Editing a minibinder against a bacterial DUF1398 domain-containing protein

Target sequence: MNNEQEAAMRECAAGSLTGTLTFPEIIGRLASQGVERYHADYSRQETTYYLANGESLVVPVPHPDHETAVPFSTAEVEAAVRQSQRNEHSYLDFVRKTMAAGCVGYFVQITGRQVQYFGRNGEVHVERFPS

Starting binder: DPEELFEKFYEAKKKGKSPSDIIELLKAILKVLAEAIEKGGGSGKAYRYIAYLEMFAYSIQSYFKNNKDKLSKDDRAKVKKLLSSVYDELDKNR

Folding the sequences together gives this model.
Amino acid sequence: MNNEQEAAMRECAAGSLTGTLTFPEIIGRLASQGVERYHADYSRQETTYYLANGESLVVPVPHPDHETAVPFSTAEVEAAVRQSQRNEHSYLDFVRKTMAAGCVGYFVQITGRQVQYFGRNGEVHVERFPS
Amino acid sequence: DPEELFEKFYEAKKKGKSPSDIIELLKAILKVLAEAIEKGGGSGKAYRYIAYLEMFAYSIQSYFKNNKDKLSKDDRAKVKKLLSSVYDELDKNR
């Protein structure tokens, strides 16, 4: 993993948190650097970026401590995703709302062109990239 | 509260606030984070606020890179000084 790859990962994490980069910008930059997928872990307050060769980088991404609901609500996760797509709330709002919907984190599958949102009991809500 | 100031930064960016207004907000965020880190000294809360400071550093870098054509010479100097202050604060907590 070279310095340019690491810088892109750290810059994308910060840009997501602060709203200074859009999701398409993040995906484009990470894809151009060979990032295959990344995982936001709400419990660890970390995002892990994975290269196709198996190398990875963990970036701390803080958020306030919130309770994660026991039941997983696909409808509430979807509503929060739509608010993000419409630029109606911040990333910290998104984290709070998805935790309240029972979400523990998500995988962005750059190569796979989808986002997988996970619940506490293995529930999964999938949001596919536009064709 | 540092999280509240990040929300204000998000709103300011969304509203298209001037570079000068954005720089002043970033200065306020640094002050709040520095105070929160000092109060939390050595605790788990301090770790979280240090992580916010690192994200803040990368966000300032991104802002400068993405807005350099819109920044006056004076504003560019302010951004560089602000970034230097952020790194100084990070060094105190290593």
């Amino acid at each position: 993993m070279n310095n340019e790859q690491e810088a892109a990962m750290r810059e994308c994490a910060a840009g997501s948190l602060t709203g200074t980069l859009t999701f398409p910008e993040i995906i484009g930059r990470l894809a151009s650097q060979g990032v295959e997928r990344y995982h936001a872990d709400y419990s660890r307050q970390e995002t892990t970026y994975y290269l196709a060769n198996g190398e990875s980088l963990v970036v701390p991404v803080p958020h306030p401590d919130h309770e994660t609901a026991v039941p997983f609500s696909t409808a509430e996760v979807e509503a929060a995703v739509r608010q993000s797509q419409r630029n109606e709330h911040s990333y910290l709002d998104f984290v709070r709302k998805t935790m309240a919907a029972g979400c523990v984190g998500y995988f962005v599958q750059i190569t796979g062109r989808q986002v997988q949102y996970f619940g506490r009991n293995g529930e999964v809500h999938v949001e596919r990239f536009p064709s | 509260d540092p999280e509240e100031l990040f929300e204000k930064f998000y709103e300011a960016k969304k509203k298209g606030k001037s570079p000068s207004d954005i720089i002043e907000l970033l200065k306020a965020i640094l002050k709040v984070l520095a105070e929160a880190i000092e109060k939390g000294g050595g605790s788990g809360k301090a770790y979280r606020y240090i992580a916010y400071l690192e994200m803040f550093a990368y966000s300032i870098q991104s802002y400068f890179k993405n807005n350099k054509d819109k920044l006056s010479k004076d504003d560019r100097a302010k951004v560089k000084k602000l970034l230097s202050s952020v790194y100084d604060e990070l060094d105190k907590n290593r």

All structures and outcomes here come from a structure prediction model, and real binding may differ.

1. The first trial makes E3K, Y52W and K65L in the starting binder, the initial parent sequence. Binder E3 rests against target P64 and L92, Y52 against target L17 and P62, and K65 lies near the like-charged target R29. The predicted result is a large regression. The model cannot place this variant reliably, so there are no new contacts to read. Tryptophan may be too bulky beside the prolines, but any of the edits could be responsible.

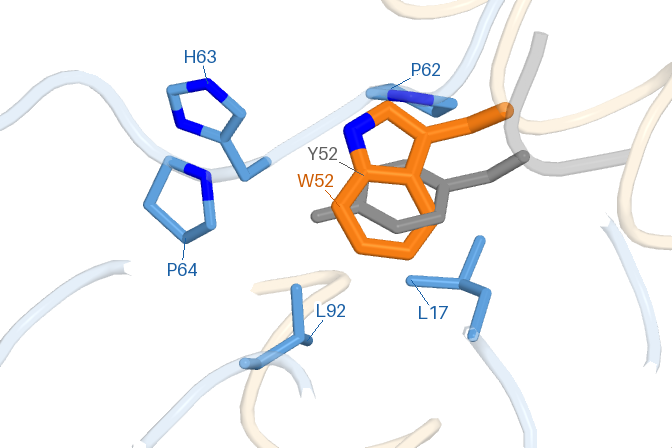
Y52W beside target L17, P62, P64 and L92, with the old side chain gray, the new one orange and target residues blue. Here and below, any dashes link polar atoms that lie close in one sampled model; some don't hold up in repeat predictions, and the text doesn't count them.

2. Next come F6Y, Y10T and R48H. Binder F6 contacts target T18, and R48 only grazes target Q45 and the P62–D65 loop. Y10 hydrogen-bonds to target N87 and the backbone of N87 and H89, while lying against H89 and S90. Versus the parent sequence, the variant is predicted to bind far worse. Its position on the target is uncertain. Threonine is probably too short to replace the tyrosine's contacts, though that edit is not isolated.

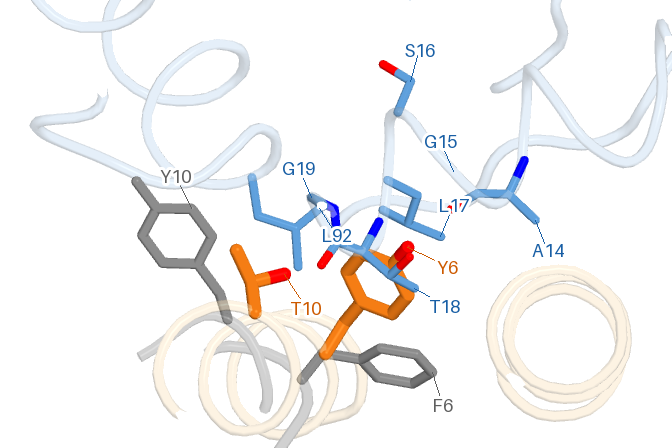
Y10T and F6Y overlaid on the parent's pose, near target L17, T18, G19 and L92.

3. This trial combines E7D, K14I and R48A. Binder E7 hydrogen-bonds to target S90 near the like-charged D93, K14 bonds to the target N87 backbone, and R48 skims the P62–D65 loop. The variant is expected to be a much weaker binder than the parent sequence. No dependable binding mode emerges. Isoleucine cannot replace lysine's side-chain hydrogen bond, which may contribute.

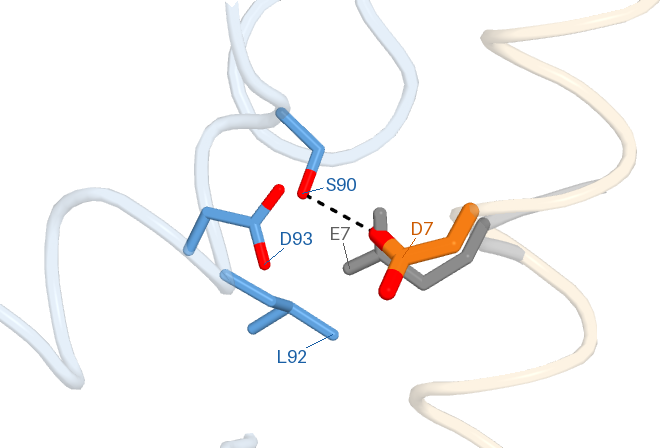
E7D with target S90, L92 and D93.

4. E3K, K14L and R48D alter the binder residues that meet target P64 and L92, the N87 backbone and the edge of the P62–D65 loop, respectively. This variant of the parent sequence is modelled as a far weaker binder. It has no reliable placement. Leucine cannot supply lysine's hydrogen bond either, and an aspartate at 48 could repel target D65.

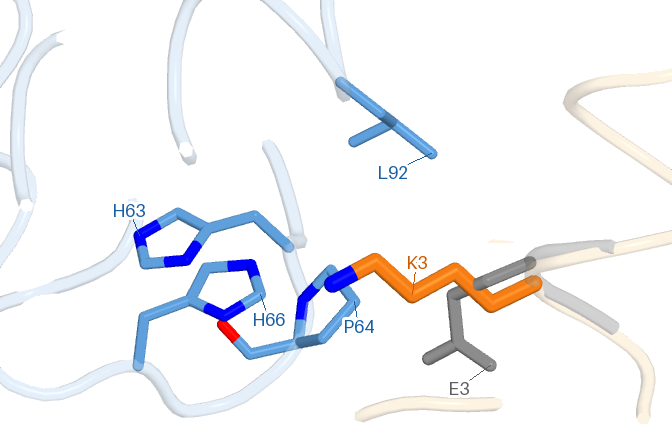
E3K overlaid on the parent's pose, beside target H63, P64, H66 and L92.

5. Here the edits are K14E, R48E and K65N, replacing positive binder residues near target N87, D65 and R29, respectively. What they do to predicted binding is weaken it sharply. The model settles on no clear arrangement. Glutamate is a poor partner for both a backbone carbonyl and an aspartate, so the charge reversals plausibly outweigh any relief of repulsion at R29.

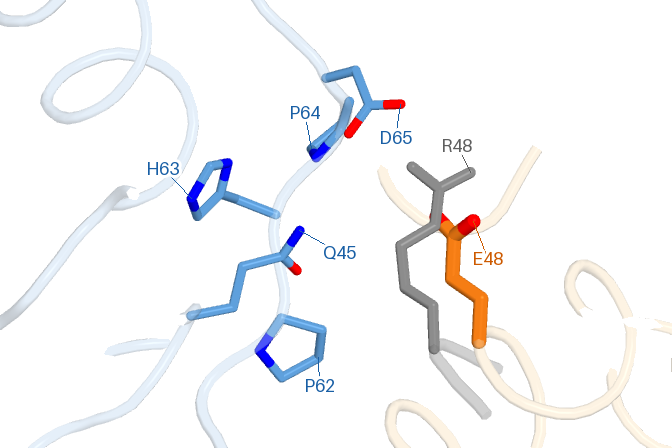
R48E near target Q45 and P62 through D65.

6. Y10Q and S62V replace the binder tyrosine bonded to the target's N87–S90 loop and a serine that just brushes target T20. In the prediction, the pair seems to hurt. Q10 touches target G19 and S90 without the tyrosine's hydrogen bonds, and binder E7 loses its bond to S90. V62 picks up target E11 and L21, and binder S59 bonds to the target A14 backbone. These gains apparently cannot offset the looser hold on the loop.

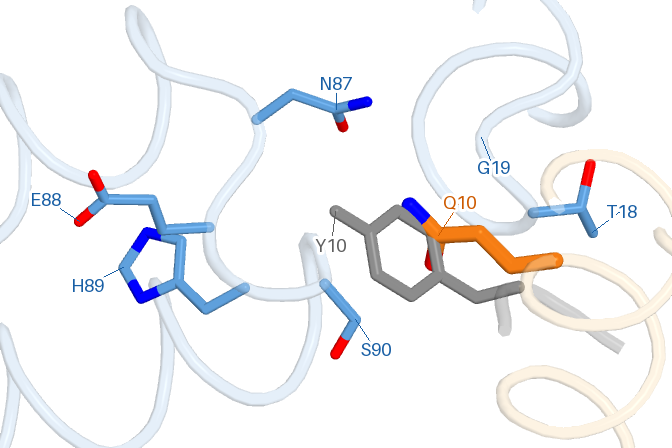
Y10Q among target T18, G19 and N87 through S90.

7. F6S, F9N and S59H all concern target T18. Binder F6 and F9 lie against it, F9 also reaches target T20, and S59 both touches and hydrogen-bonds to T18. The computed outcome is a large step back from the parent sequence. No trustworthy complex is found. Small polar residues probably leave T18 poorly covered, while histidine may crowd the space serine occupied.

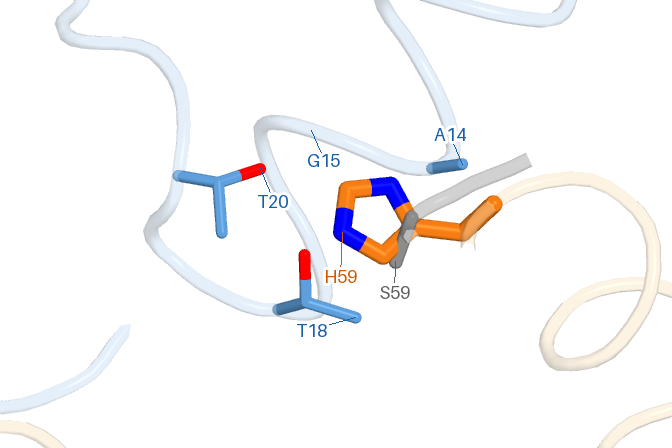
S59H beside target A14, G15, T18 and T20.

8. The edits are F9I, K13S and Y47K. Binder F9 contacts target T18 and T20, K13 contacts T20, and Y47 has no lasting target contact. Versus the parent sequence, the variant is predicted to bind about equally well, and it is not carried forward. I9 keeps T18, S13 bonds to the target G19 backbone, and K47 stays out of contact. Binder F6 gains target L17, while Y58 and Q61 engage target E11. These gains may balance the reduced coverage of T20, and position 9 evidently need not be aromatic.

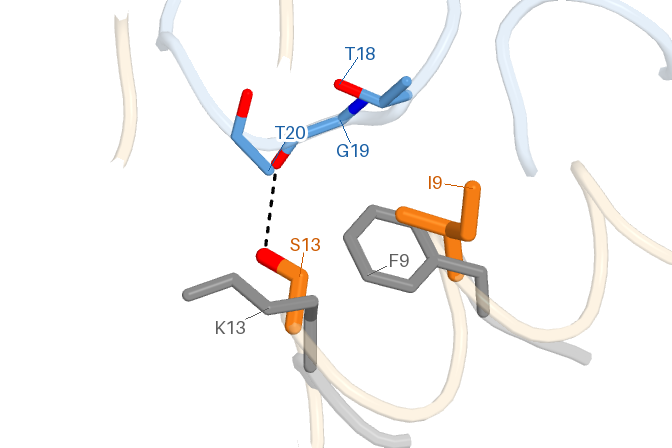
K13S and F9I beside target T18, G19 and T20.

9. Now come E3R, F6W and Y58R, at binder positions touching target P64 and L92, T18, and R10, respectively. The variant is expected to be much the weaker binder of it and the parent sequence. Its docking is unresolved. An arginine facing target R10 could be repelled, and tryptophan may not fit beside T18.

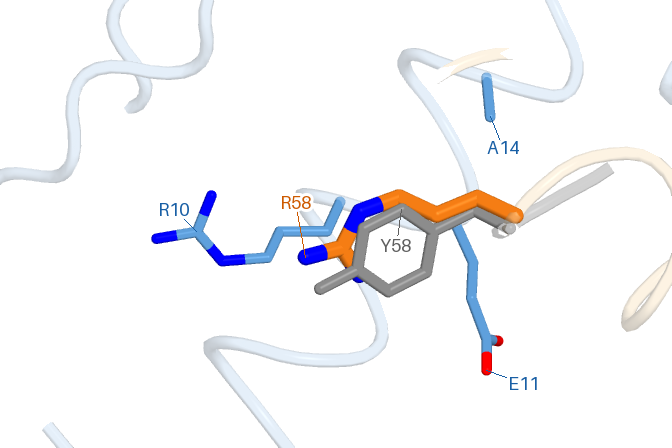
Y58R overlaid on the parent's pose, near target R10, E11 and A14.

10. R48A and N66L change two marginal contacts, binder R48 at the target's P62–D65 loop and N66 at target R29. The result is modelled as a weaker binder than the parent sequence. A48 has no consistent contact, L66 only grazes target L21 and R29, and binder Y52 loses target L17. Even a loosely placed positive charge near D65 may be useful, though the leucine could share the blame.

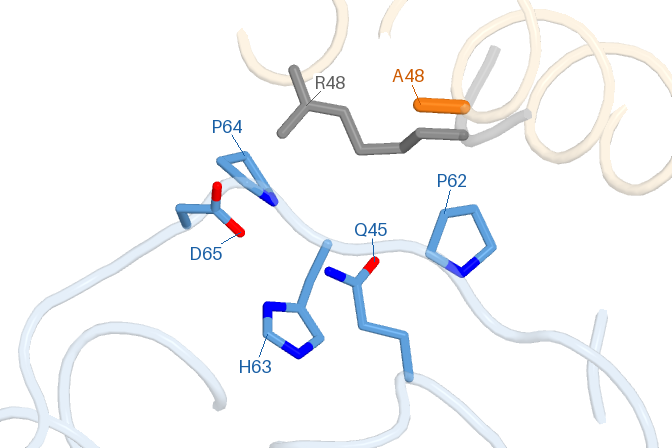
R48A near target Q45 and P62 through D65.

11. This trial makes R48Y, Y52H and Y58D. Binder R48 borders the target's P62–D65 loop, Y52 lies on target L17 and P62, and Y58 on target R10. Their predicted effect is to weaken binding greatly. The model gives no credible placement. Aspartate might seem a natural partner for R10, but it is also close to target E11, and replacing both tyrosines probably sacrifices useful packing surface.

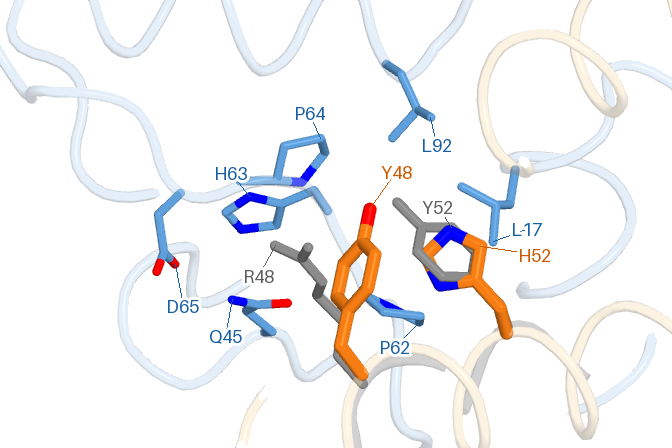
R48Y and Y52H with target L17, Q45, P62 through D65 and L92.

12. E3Y, F9Q and Y58E replace the binder side chains against target P64 and L92, T18 and T20, and R10, respectively. The change seems to hurt predicted binding badly. Again the binding mode is undetermined. Together with trials 9 and 11, this suggests that neither charge substitutes for the ring at 58, although each was accompanied by other edits.

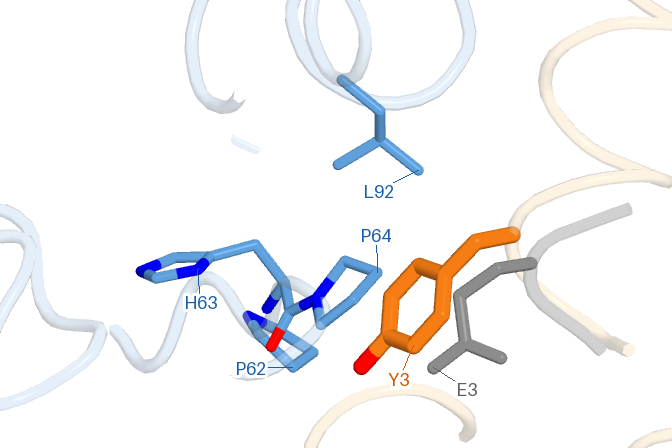
E3Y beside target P62, H63, P64 and L92.

13. E7Q, F9M and Y52F are milder substitutions. Binder E7 bonds to target S90 near D93, F9 covers target T18 and T20, and Y52 spans target L17 and P62. The prediction is a regression from the parent sequence. Q7 keeps the S90 bond without the charge conflict, and binder N66 gains a bond to target R29. However, M9 only skims the threonines and F52 retains just P62. Thinner packing may be the cost, but the contacts do not settle it.

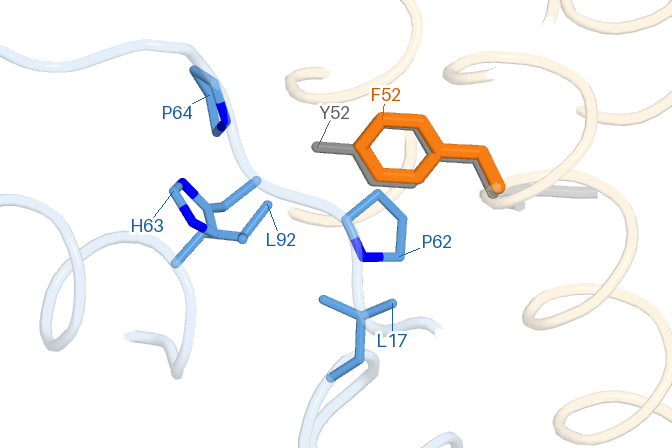
Y52F with target L17, P62, H63, P64 and L92.

14. The edits are F9L, R48K and S62V. Binder F9 lies on target T18 and T20, while R48 and S62 make only glancing contact with the P62–D65 loop and T20, respectively. The variant is predicted to bind far better and becomes the parent sequence. K48 lies against target P62, bonds to the H63 backbone and forms a salt bridge with D65. V62 contacts target E11 and L21, binder Y58 and Q61 engage E11, and Y10 settles against target N87. L9 hardly touches T18 and binder Y52 loses L17, so the gain probably comes from 48 and 62. Valine made the same contacts in trial 6, which suggests that the loss there came from Y10Q.

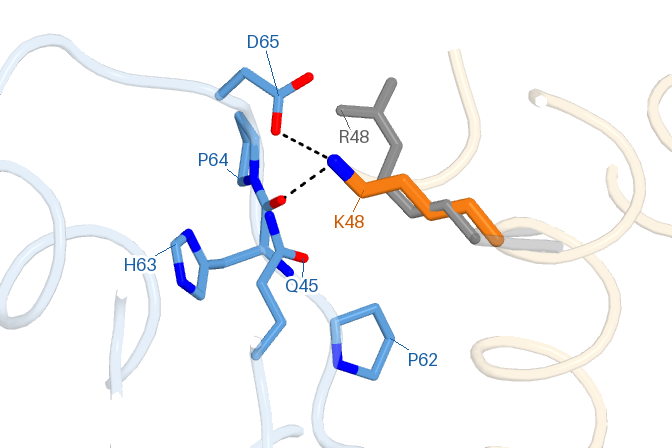
R48K with target Q45 and P62 through D65.

15. E7D, K14D and K48A are applied to the new parent sequence. Binder E7 bonds to target S90, K14 to the N87 backbone, and K48 engages target P62, H63 and D65. This variant is expected to be a much weaker binder. D7 keeps both the S90 bond and the unfavorable proximity to D93, but D14 and A48 scarcely reach the target. Binder Q61 also loses its bond to target E11, while Y10 and V62 gain target G19 and T20, respectively. Losing the lysines' interactions is the likeliest explanation.

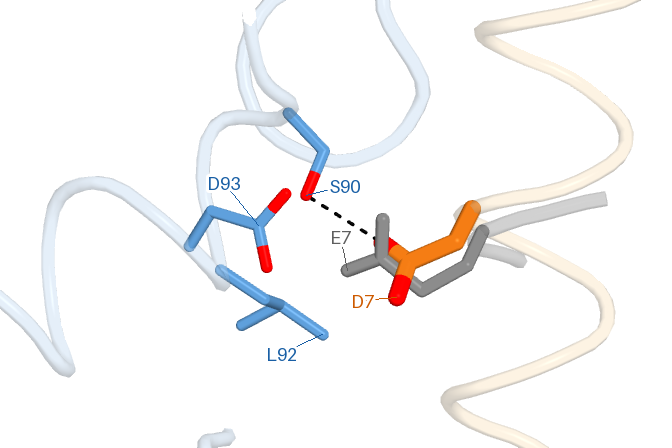
E7D beside target S90, L92 and D93.

16. Next are K13R, N66K and R94Q. Binder K13 rests on target T20, N66 now hydrogen-bonds to target R29, and the terminal R94 makes no regular contact. The variant is modelled as a stronger binder and becomes the parent sequence. R13 adds hydrogen bonds to target T20 and the T18 backbone. K66 bonds to the T20 backbone and forms a salt bridge with target E25, and binder V62 gains T20. Q94 remains uninvolved, so the benefit probably lies in the polar network around T20.

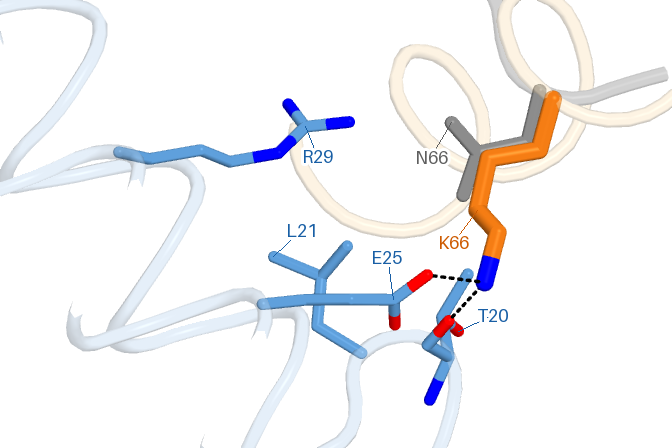
N66K among target T20, L21, E25 and R29.

17. This trial makes Y10W, R13A and S59G. Binder Y10 bonds to target N87 and H89, R13 to target T18 and T20, and S59 now nestles against target A14 and T18. The edits are predicted to weaken binding. W10 spreads across target N87 through S90 and keeps a bond to N87, but loses the backbone bonds. A13 falls out of contact and G59 retains only faint contacts. The larger ring apparently cannot compensate, and glycine may also destabilize the binder helix.

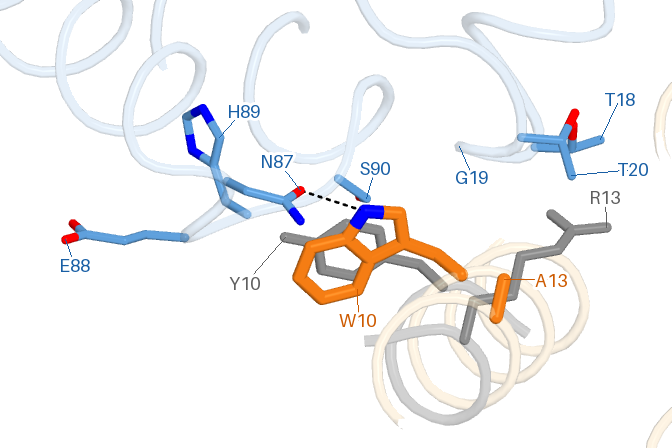
Y10W and R13A with target T18 through T20 and N87 through S90.

18. R13Q and M55L replace the binder arginine bonded to target T18 and T20 and the methionine lying on target A13, A14 and L17. The change seems to help predicted binding, and both edits are kept. Q13 preserves arginine's contacts, suggesting that hydrogen bonding matters more there than charge. L55 keeps methionine's partners and adds target V61, so it may fill this hydrophobic patch better. The improvement comes even though binder K48 loses its bonds to target H63 and D65.

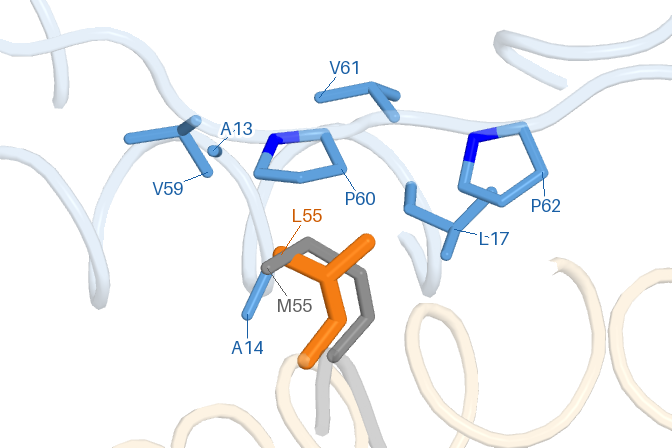
M55L among target A13, A14, L17 and V59 through P62.

The best design overall is the trial 18 variant, which carries F9L, K13Q, R48K, M55L, S62V, N66K and R94Q. It has a confidently modelled interface and is predicted to bind far better than the starting binder.

Final sequence: DPEELFEKLYEAQKKGKSPSDIIELLKAILKVLAEAIEKGGGSGKAYKYIAYLELFAYSIQVYFKKNKDKLSKDDRAKVKKLLSSVYDELDKNQ

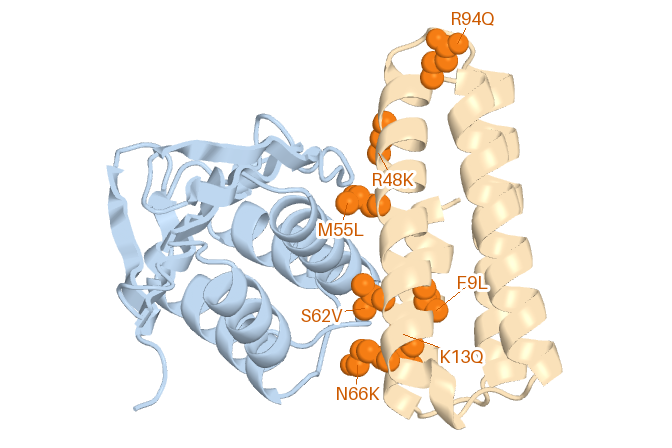
The final complex, with the target pale blue, the binder pale orange and side chains that differ from the start as orange spheres.

For this target, the predictions favor a hydrophobic center on the binder's first and third helices, although every edit was tested alongside others. Binder F6, Y52 and L55 surround target L17, with L55 also reaching A13, A14 and V61, and A51 and Y52 lying on target P62. Target T18 is covered by binder F6, a hydrophobic residue such as leucine at 9, and the small S59. Binder Y58 supplies a ring against target R10 and E11, and V62 fits between target E11, T20 and L21.

Around that center, the predictions favor side chains that can reach hydrogen-bonding partners. Binder Y10, supported by E7 and K14, holds the target's N87–S90 loop, and glutamine or arginine at 13 bonds to target T18 and T20. Lysines suit the rim: binder K66 pairs with target E25, K65 pairs with target E11 in the final model, and K48 lies on target P62, with a bridge to D65 that appears dispensable.

The predictions disfavor combinations that replace binder E3, F6, Y10, K14 or Y52, put a polar residue at 9 or a charge at 58, or make position 48 acidic or cut it back to alanine.